# A minibinder against Neuropilin-1a-like

The target is Neuropilin-1a-like from Clupeocephala.

Target sequence: MRSGLLLFLLTQVLSVSCLAQTDKCGDHIVVHAPDYLTSPGYPSAYLSSQLCRWVITAPEAGQRILINFNPHFDLEDRECKYDYVEVRDGVDESGQLVGKYCGKIAPSPVVSSGNQLFIKFVSDYETHGAGFSIRYEIFKTGESQNDSVMKSR

Starting binder: NLYYKILLIQLKLLMKKSKSIFEREGEEMKKIYEKLKEAAENASDEEIEDVALAFTILLLYIISKIKKRRQ

This is the structural model for those sequences.
């Protein structure tokens, strides 16, 4: 009985540790043209137990980054405690928080303060939803104003 | 006694690693977790075996429910 209880506790510690393990993902991206990043598995369903970190860098120090979320956005909403996508200025978790998002409503577009933007995606052992897709590009002030209306001659 | 020392170390480790699992399951499970943690802190050698058994049985139940939800 005593050796069985110790072994039982040990097996439970291992079982819990396996449940808490995350798979690391992400990349350091230099923006040359508009492109996309997604939660792993998007749009079918985002993968559980993920910890993804992306750093998006514009090639010139004076440039800024625009990101847009696809409206097909769904991360399980438990007050963003367990599953979320987080956007910060800079290159890591120490940067100024722009927003932390979950639920079914895609966030509004984000323009970085400098030439770098940090994106973190976290999912735990239990997930539900499509995930997210982010389109990133160099922010162009002239195009954001009136490109769709009329070009001056 | 070495057995009870090892048992307590393993129980404390299990409680630490599983805390978020209980919290995710709701407020009632969080309260039960805190009561079992307090019981472990105040338990005699013989009592610690009962606390360890109670905790692991409850944790098995919760993990079983999580696994069924993930199918």
């Amino acid at each position: 009985m005593r050796s069985g209880l110790l072994l039982f506790l040990l097996t439970q510690v291992l079982s819990v540790s396996c449940l808490a393990q995350t798979d690391k993902c992400g990349d350091h991206i230099v923006v040359h043209a508009p492109d996309y990043l997604t939660s792993p598995g998007y749009p079918s369903a985002y993968l559980s137990s993920q910890l993804c970190r992306w750093v998006i860098t514009a090639p010139e120090a004076g440039q800024r980054i625009l990101i847009n979320f696809n409206p097909h956005f769904d991360l399980e909403d438990r007050e963003c405690k367990y599953d979320y996508v987080e956007v910060r200025d800079g290159v890591d978790e120490s940067g100024q928080l722009v927003g932390k998002y979950c639920g079914k409503i895609a966030p509004s577009p984000v323009v970085s303060s400098g030439n770098q933007l940090f994106i973190k995606f976290v999912s735990d052992y239990e997930t539900h939803g499509a995930g997210f897709s982010i389109r990133y590009e160099i922010f162009k002030t002239g195009e954001s104003q009136n490109d769709s209306v009329m070009k001056s001659r | 006694n070495l057995y009870y020392k090892i048992l307590l170390i393993q129980l404390k480790l299990l409680m630490k690693k599983s805390k978020s699992i209980f919290e995710r399951e709701g407020e009632e499970m969080k309260k039960i977790y805190e009561k079992l943690k307090e019981a472990a802190e105040n338990a005699s050698d013989e009592e610690i075996e009962d606390v360890a058994l109670a905790f692991t049985i409850l944790l098995l139940y919760i993990i079983s429910k999580i696994k069924k939800r993930r199918q």

All structures and binding outcomes here are computed predictions, and none has been measured.

## Helix 1 and the target's acidic loops

The first design combines L7->I and R24->E on binder helix 1. L7 rests against target L5, L6 and L9, while R24 forms salt bridges with target E76, D124 and E126. With both changes in place, predicted binding falls, and the starting binder remains the parent. No reliable pose emerges. Glutamate would plausibly repel the acidic loops, though the isoleucine may also contribute.

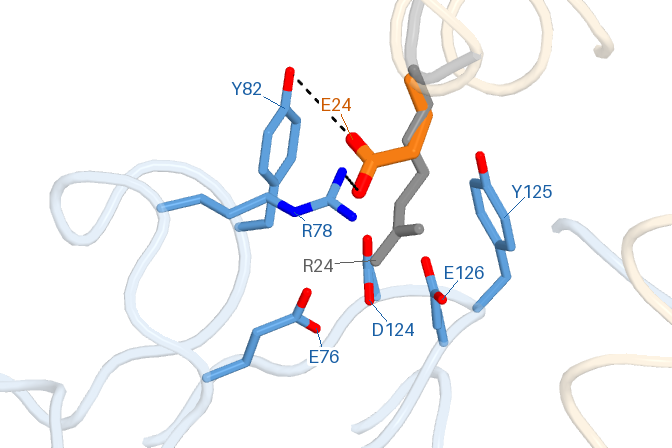
R24->E near target E76, D124 and E126, with the old side chain gray, the new one orange and target residues blue. The close-ups each come from a single predicted structure, whose polar contacts are dashed; the text goes by what most predictions agree on, which may be fewer bonds.

Next come S20->H on helix 1 and K67->M on helix 3, replacing residues with no steady target contact. Modeling suggests that the binder gains affinity, and this design becomes the parent. H20 lies against target Y82 and hydrogen-bonds to target D124, while M67 only grazes target L19. Binder R70 stops packing against target Y125. Histidine's longer reach looks like the main benefit, but neither change is tested alone.

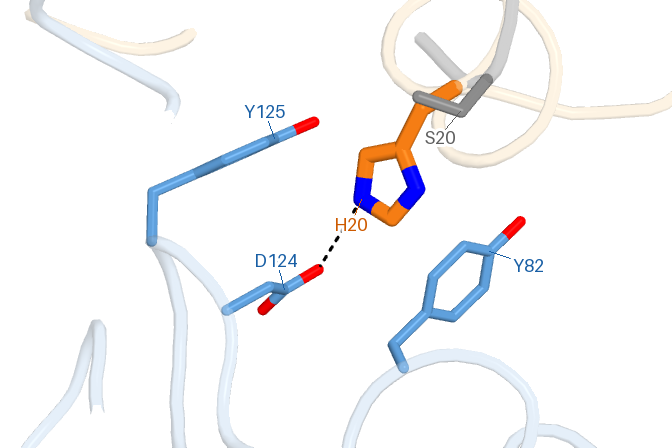
S20->H beside target Y82, D124 and Y125.

K17->A and I21->P alter helix 1, where K17 touches target V13 and I21 meets target V16, L19 and Y125. This variant's predicted engagement fades sharply, so the parent stays. The model cannot place it with confidence. Proline lacks the backbone NH that a helix needs and may distort the turn between binder H20 and R24, while alanine offers less packing surface.

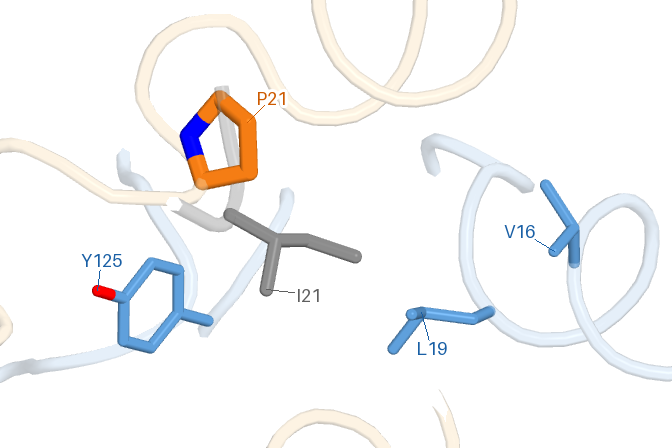
I21->P beside target V16, L19 and Y125.

## Helix 3 and the charged contacts

L53->M changes a helix 3 leucine that only brushes target L5. The predicted effect on binding is favorable, and M53 is carried forward. Methionine packs against target L5, probably because its longer, flexible chain closes a small gap. The gain comes even though binder R24 loses a backbone hydrogen bond with target Y82.

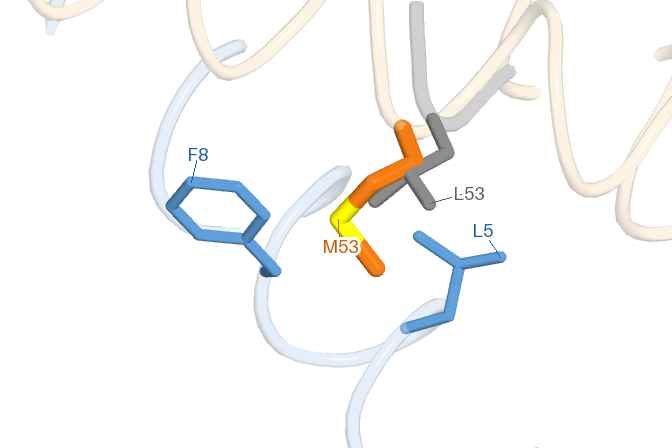
L53->M beside target L5 and F8.

R24->A and R69->A replace two binder arginines. R24 pairs with target E76, D124 and E126 and leans on target Y82 and Y125, while R69 on helix 3 pairs with target E126. Predicted affinity sinks far below the parent's, and the design is dropped. It has no dependable pose. Alanine supplies neither charge nor reach, which likely leaves the acidic loops without an anchor.

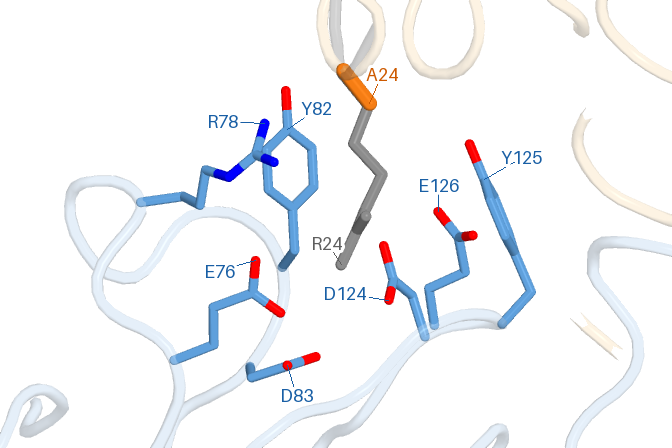
R24->A laid onto the parent's pose, near target E76, Y82, D124 and E126.

E49->R and R69->E reverse charges at opposite ends of helix 3, where E49 touches target L5 and R69 bridges to target E126. After these changes, the binder is expected to bind much more loosely, and neither is kept. Its placement is uncertain. Repulsion could arise at both ends, between binder R49 and target R2 and between binder E69 and target E126.

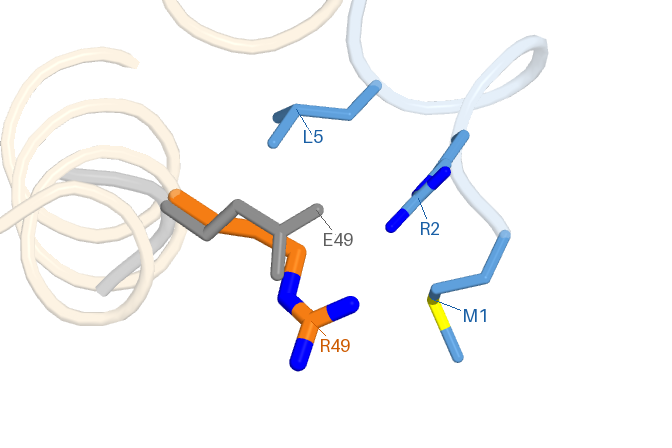
E49->R laid onto the parent's pose, near target M1, R2 and L5.

M53->L and M67->K restore two starting residues. M53 sits against target L5, and M67 skims target L19. With both reversions in place, computed binding falls, so the methionines stay. L53 only brushes target L5 and F8, and K67 just reaches target S15. Looser packing at position 53 is a likely cause, consistent with the earlier single change there.

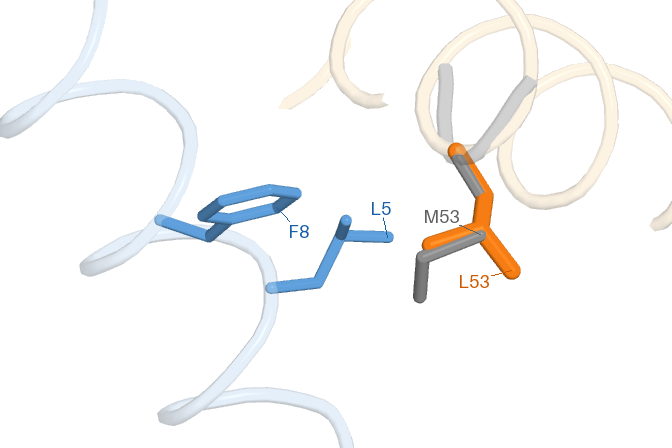
M53->L beside target L5 and F8.

## Along the target's N-terminal helix

K16->E reverses the charge of a helix 1 residue with no stable target contact. Modeling suggests that the binder retains its affinity, and the parent is unchanged. E16 finds no steady partner either, which probably explains why its charge matters little.

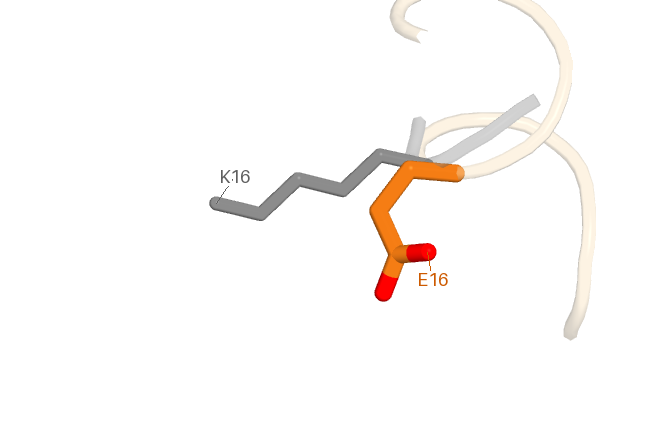
K16->E, with no target residue close enough to draw.

L13->M and M53->V replace a helix 1 leucine that grazes target V13 and the methionine against target L5. Predicted engagement remains steady, and neither change is adopted. M13 packs against target V13, and V53 still meets target L5, so length alone seems not to govern position 53. Elsewhere, binder R70 gains packing with target E126, binder R24 loses its salt bridge and packing there, and binder H20 leaves target Y125. These shifts may cancel out.

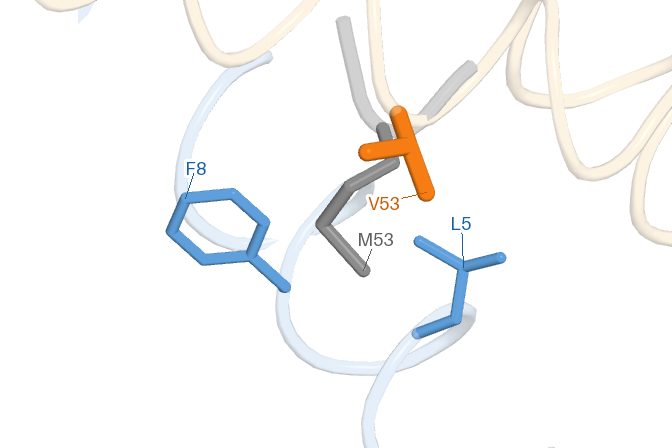
M53->V beside target L5 and F8.

T56->I and R69->Q both fall on helix 3. T56 nestles against target F8 and Q12, and R69 pairs with target E126. The computed effect is strongly detrimental, and the parent stands. No trustworthy pose results. Glutamine cannot form the salt bridge, which fits the other losses involving R69, but the larger isoleucine could also crowd the target helix.

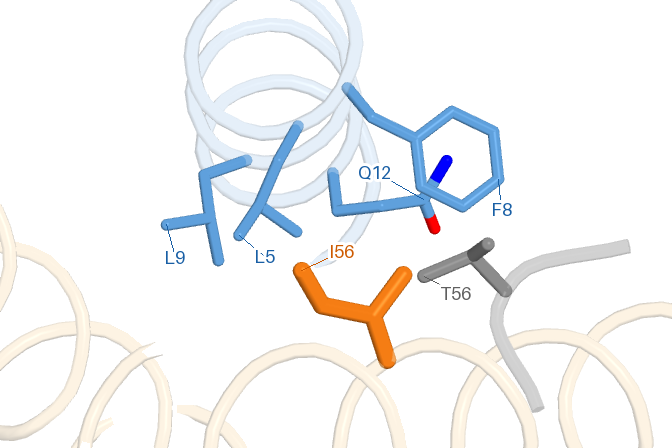
T56->I among target L5, F8, L9 and Q12.

Q10->L on helix 1 comes with I63->F on helix 3. Q10 contacts target L9, while I63 lightly touches target Q12, S15 and V16. Predicted affinity rises above the parent's, and both changes are carried forward. L10 meets target L6 as well as L9, and F63 covers target S15, V16 and L19. Better burial of this largely nonpolar helix is the likely reason, though the credit cannot be divided.

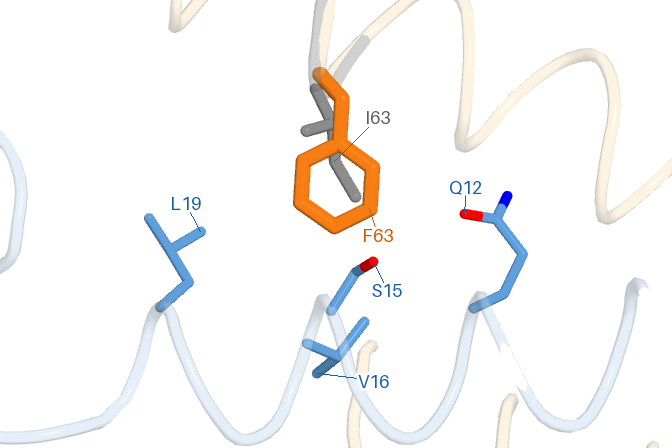
I63->F beside target Q12, S15, V16 and L19.

K16->E is tried on the new parent, where binder K16 still has no steady contact. After the change, the binder is predicted to bind as before, and lysine stays. E16 again makes no lasting contact, suggesting that this position lies outside the interface.

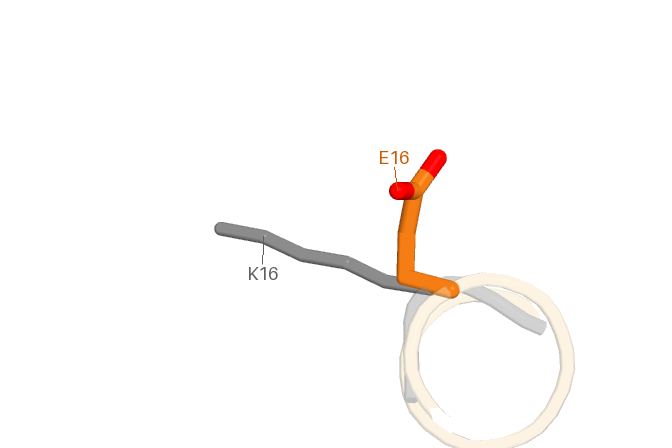
K16->E, with no target residue near enough to show.

L11->M and L13->I exchange nonpolar residues on helix 1, where L11 brushes target L9 and L13 now rests on target V13. With both in place, modeled binding stays level, and the parent is retained. M11 packs against target L9, and I13 keeps target V13. Binder Y4 gains packing with target R2, while binder S18 loses target V16. These positions seem to tolerate similar hydrophobic side chains.

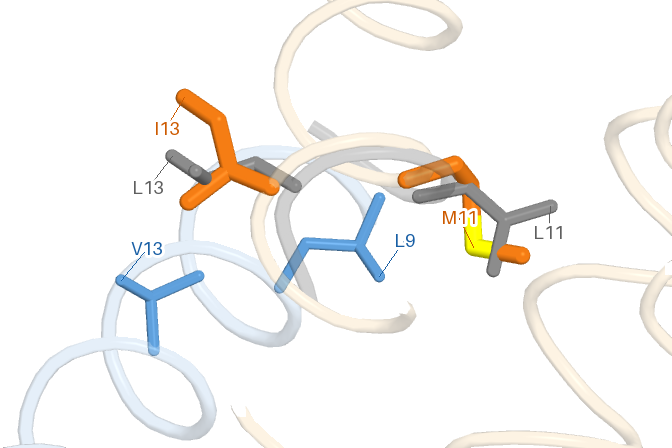
L11->M and L13->I beside target L9 and V13.

## Around target Q12, V16 and the neighboring loops

R24->D and L59->G replace the arginine that bridges target E76 and D124 and a helix 3 leucine against target Q12. Modeling suggests a large loss of affinity, and the design is set aside. The complex has no well-defined pose. Aspartate probably repels the acidic loops, and glycine may both remove packing and loosen helix 3.

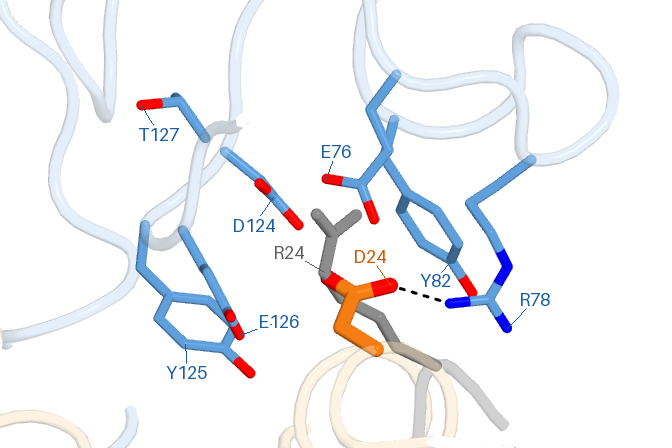
R24->D near target E76, Y82, D124 and E126.

A52->K and F63->Y add polar groups to helix 3. A52 just reaches target L5 and L9, and F63 lies across target S15, V16 and L19. Predicted engagement fades steeply, and neither change is kept. With no reliable pose, the cause is uncertain. A long, charged lysine may not fit beside the target's leucines, and the tyrosine hydroxyl may be buried without a partner.

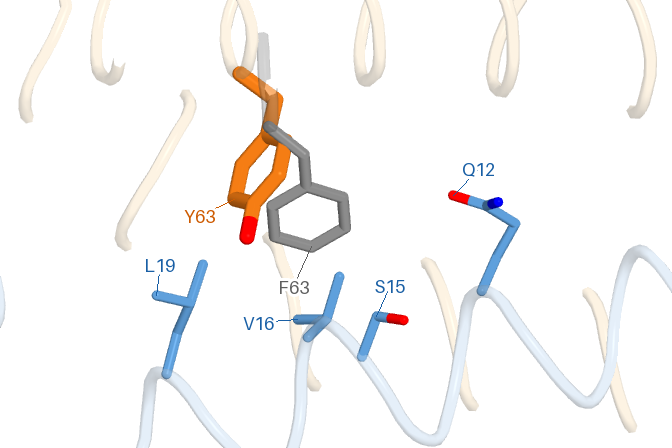
F63->Y beside target Q12, S15, V16 and L19.

S18->E on helix 1 and L59->N on helix 3 change residues that touch target V16 and Q12, respectively. The predicted effect is strongly detrimental, so the parent stays. E18 still meets target V16, but N59 scarcely reaches target Q12. Binder I21 loses target V16 and L19, and R24 stops packing against target E126, although binder L14 gains target V16 and E25 hydrogen-bonds to target Y125. Stripping water from polar groups in a mostly nonpolar seam may be the main cost.

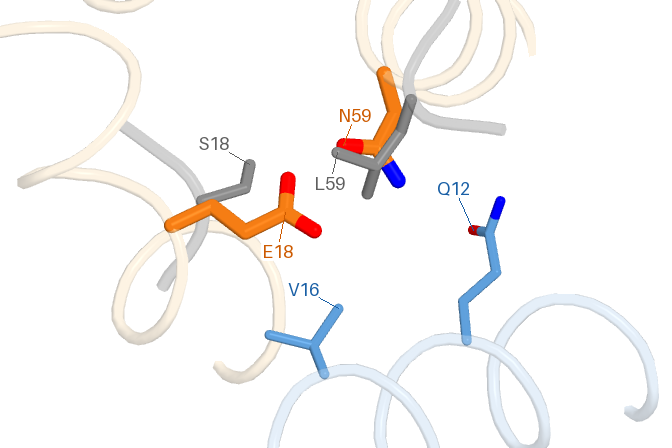
S18->E and L59->N beside target Q12 and V16.

K17->T and R24->D change the binder lysine against target V13 and the arginine paired with target E76 and D124. Computed affinity sinks far below the parent's, and the design is dropped. Its position on the target is unresolved. Charge repulsion at binder position 24 is again the likely cause, though threonine's low helix propensity could add to it.

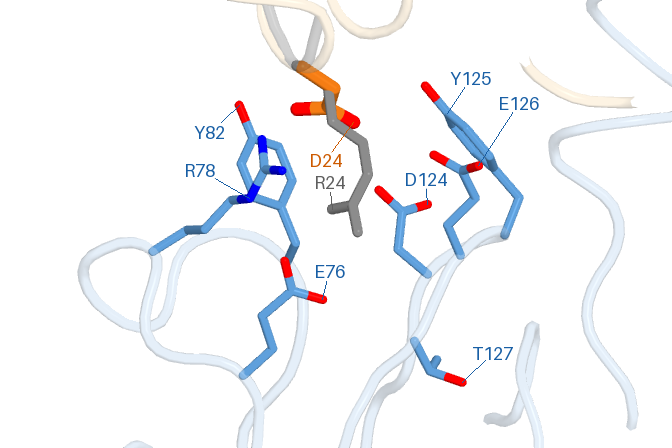
R24->D laid onto the parent's pose, near target E76, D124 and E126.

L59->V and F63->I shrink two helix 3 side chains. L59 contacts target Q12, and F63 contacts target S15, V16 and L19. After these changes, the binder is predicted to bind tighter and becomes the parent. V59 lightly touches target Q12 and V16, and I63 packs against target S15 and V16. Binder L11 and L14 gain packing with target L9, as does M53 with target L5, while binder I21 loses target V16 and L19. Smaller nonpolar residues may let the target helix settle closer toward its N-terminal end.

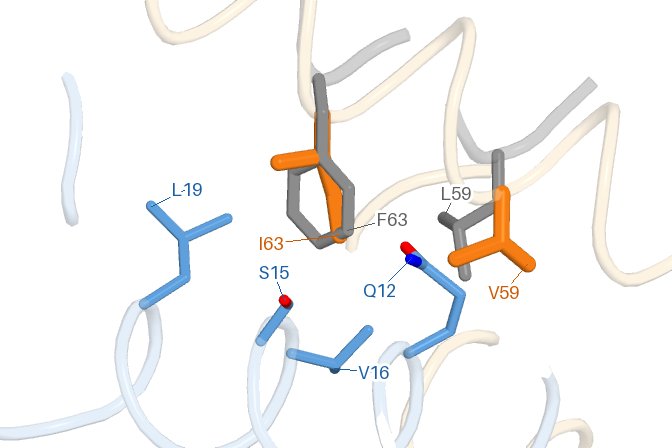
L59->V and F63->I beside target Q12, S15, V16 and L19.

K17->V and H20->E alter helix 1. K17 rests on target V13, while H20 lies against target Y82, D124 and Y125 and hydrogen-bonds to that aspartate. With both in place, predicted binding falls sharply, and the parent stands. V17 touches target V13 and V16. E20 keeps target Y82 but trades the hydrogen bond for a like charge beside target D124, probably the larger penalty. Binder I21 regains target V16, but the packing just gained by binder L11, L14 and M53 disappears.

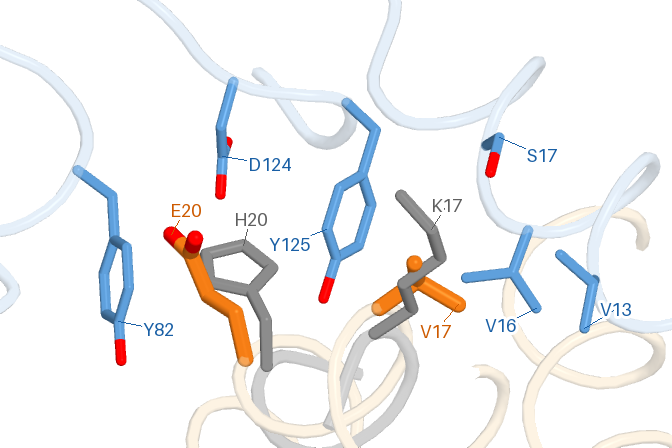
K17->V and H20->E near target V13, V16, Y82, D124 and Y125.

## The whole interface

The best design is the parent produced by L59->V and F63->I, and its predicted binding is far better than that of the starting binder. It carries Q10->L, S20->H, L53->M, L59->V and K67->M, with position 63 back at isoleucine.

Final binder: NLYYKILLILLKLLMKKSKHIFEREGEEMKKIYEKLKEAAENASDEEIEDVAMAFTILVLYIISKIMKRRQ

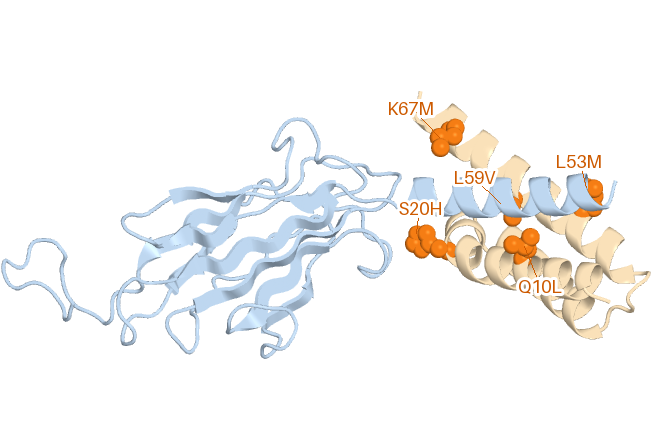
The final complex, with the target pale blue, the binder pale orange and side chains that differ from the start as orange spheres.

The predictions favor a largely nonpolar groove around the target's N-terminal helix, lined by binder L7, L10 and L14 on one side and M53, T56, L60, I63 and I66 on the other. Methionine at 53 is the only gain traced to a single change. Fit appears to matter more than bulk, since valine and isoleucine at 59 and 63 together outperform leucine and phenylalanine. Binder positions 11 and 13 accept similar nonpolar residues, and position 16 accepts either charge.

At the target's acidic loops, the predictions favor binder R24 against target E76 and D124, binder R69 against target E126, and a hydrogen-bonding ring such as binder H20 beside target Y82 and D124. They argue against replacing either arginine, placing acids at binder 20, 24 or 69, adding polar groups to the groove, and putting proline or glycine in the contact helices, although each of these warnings rests on paired changes.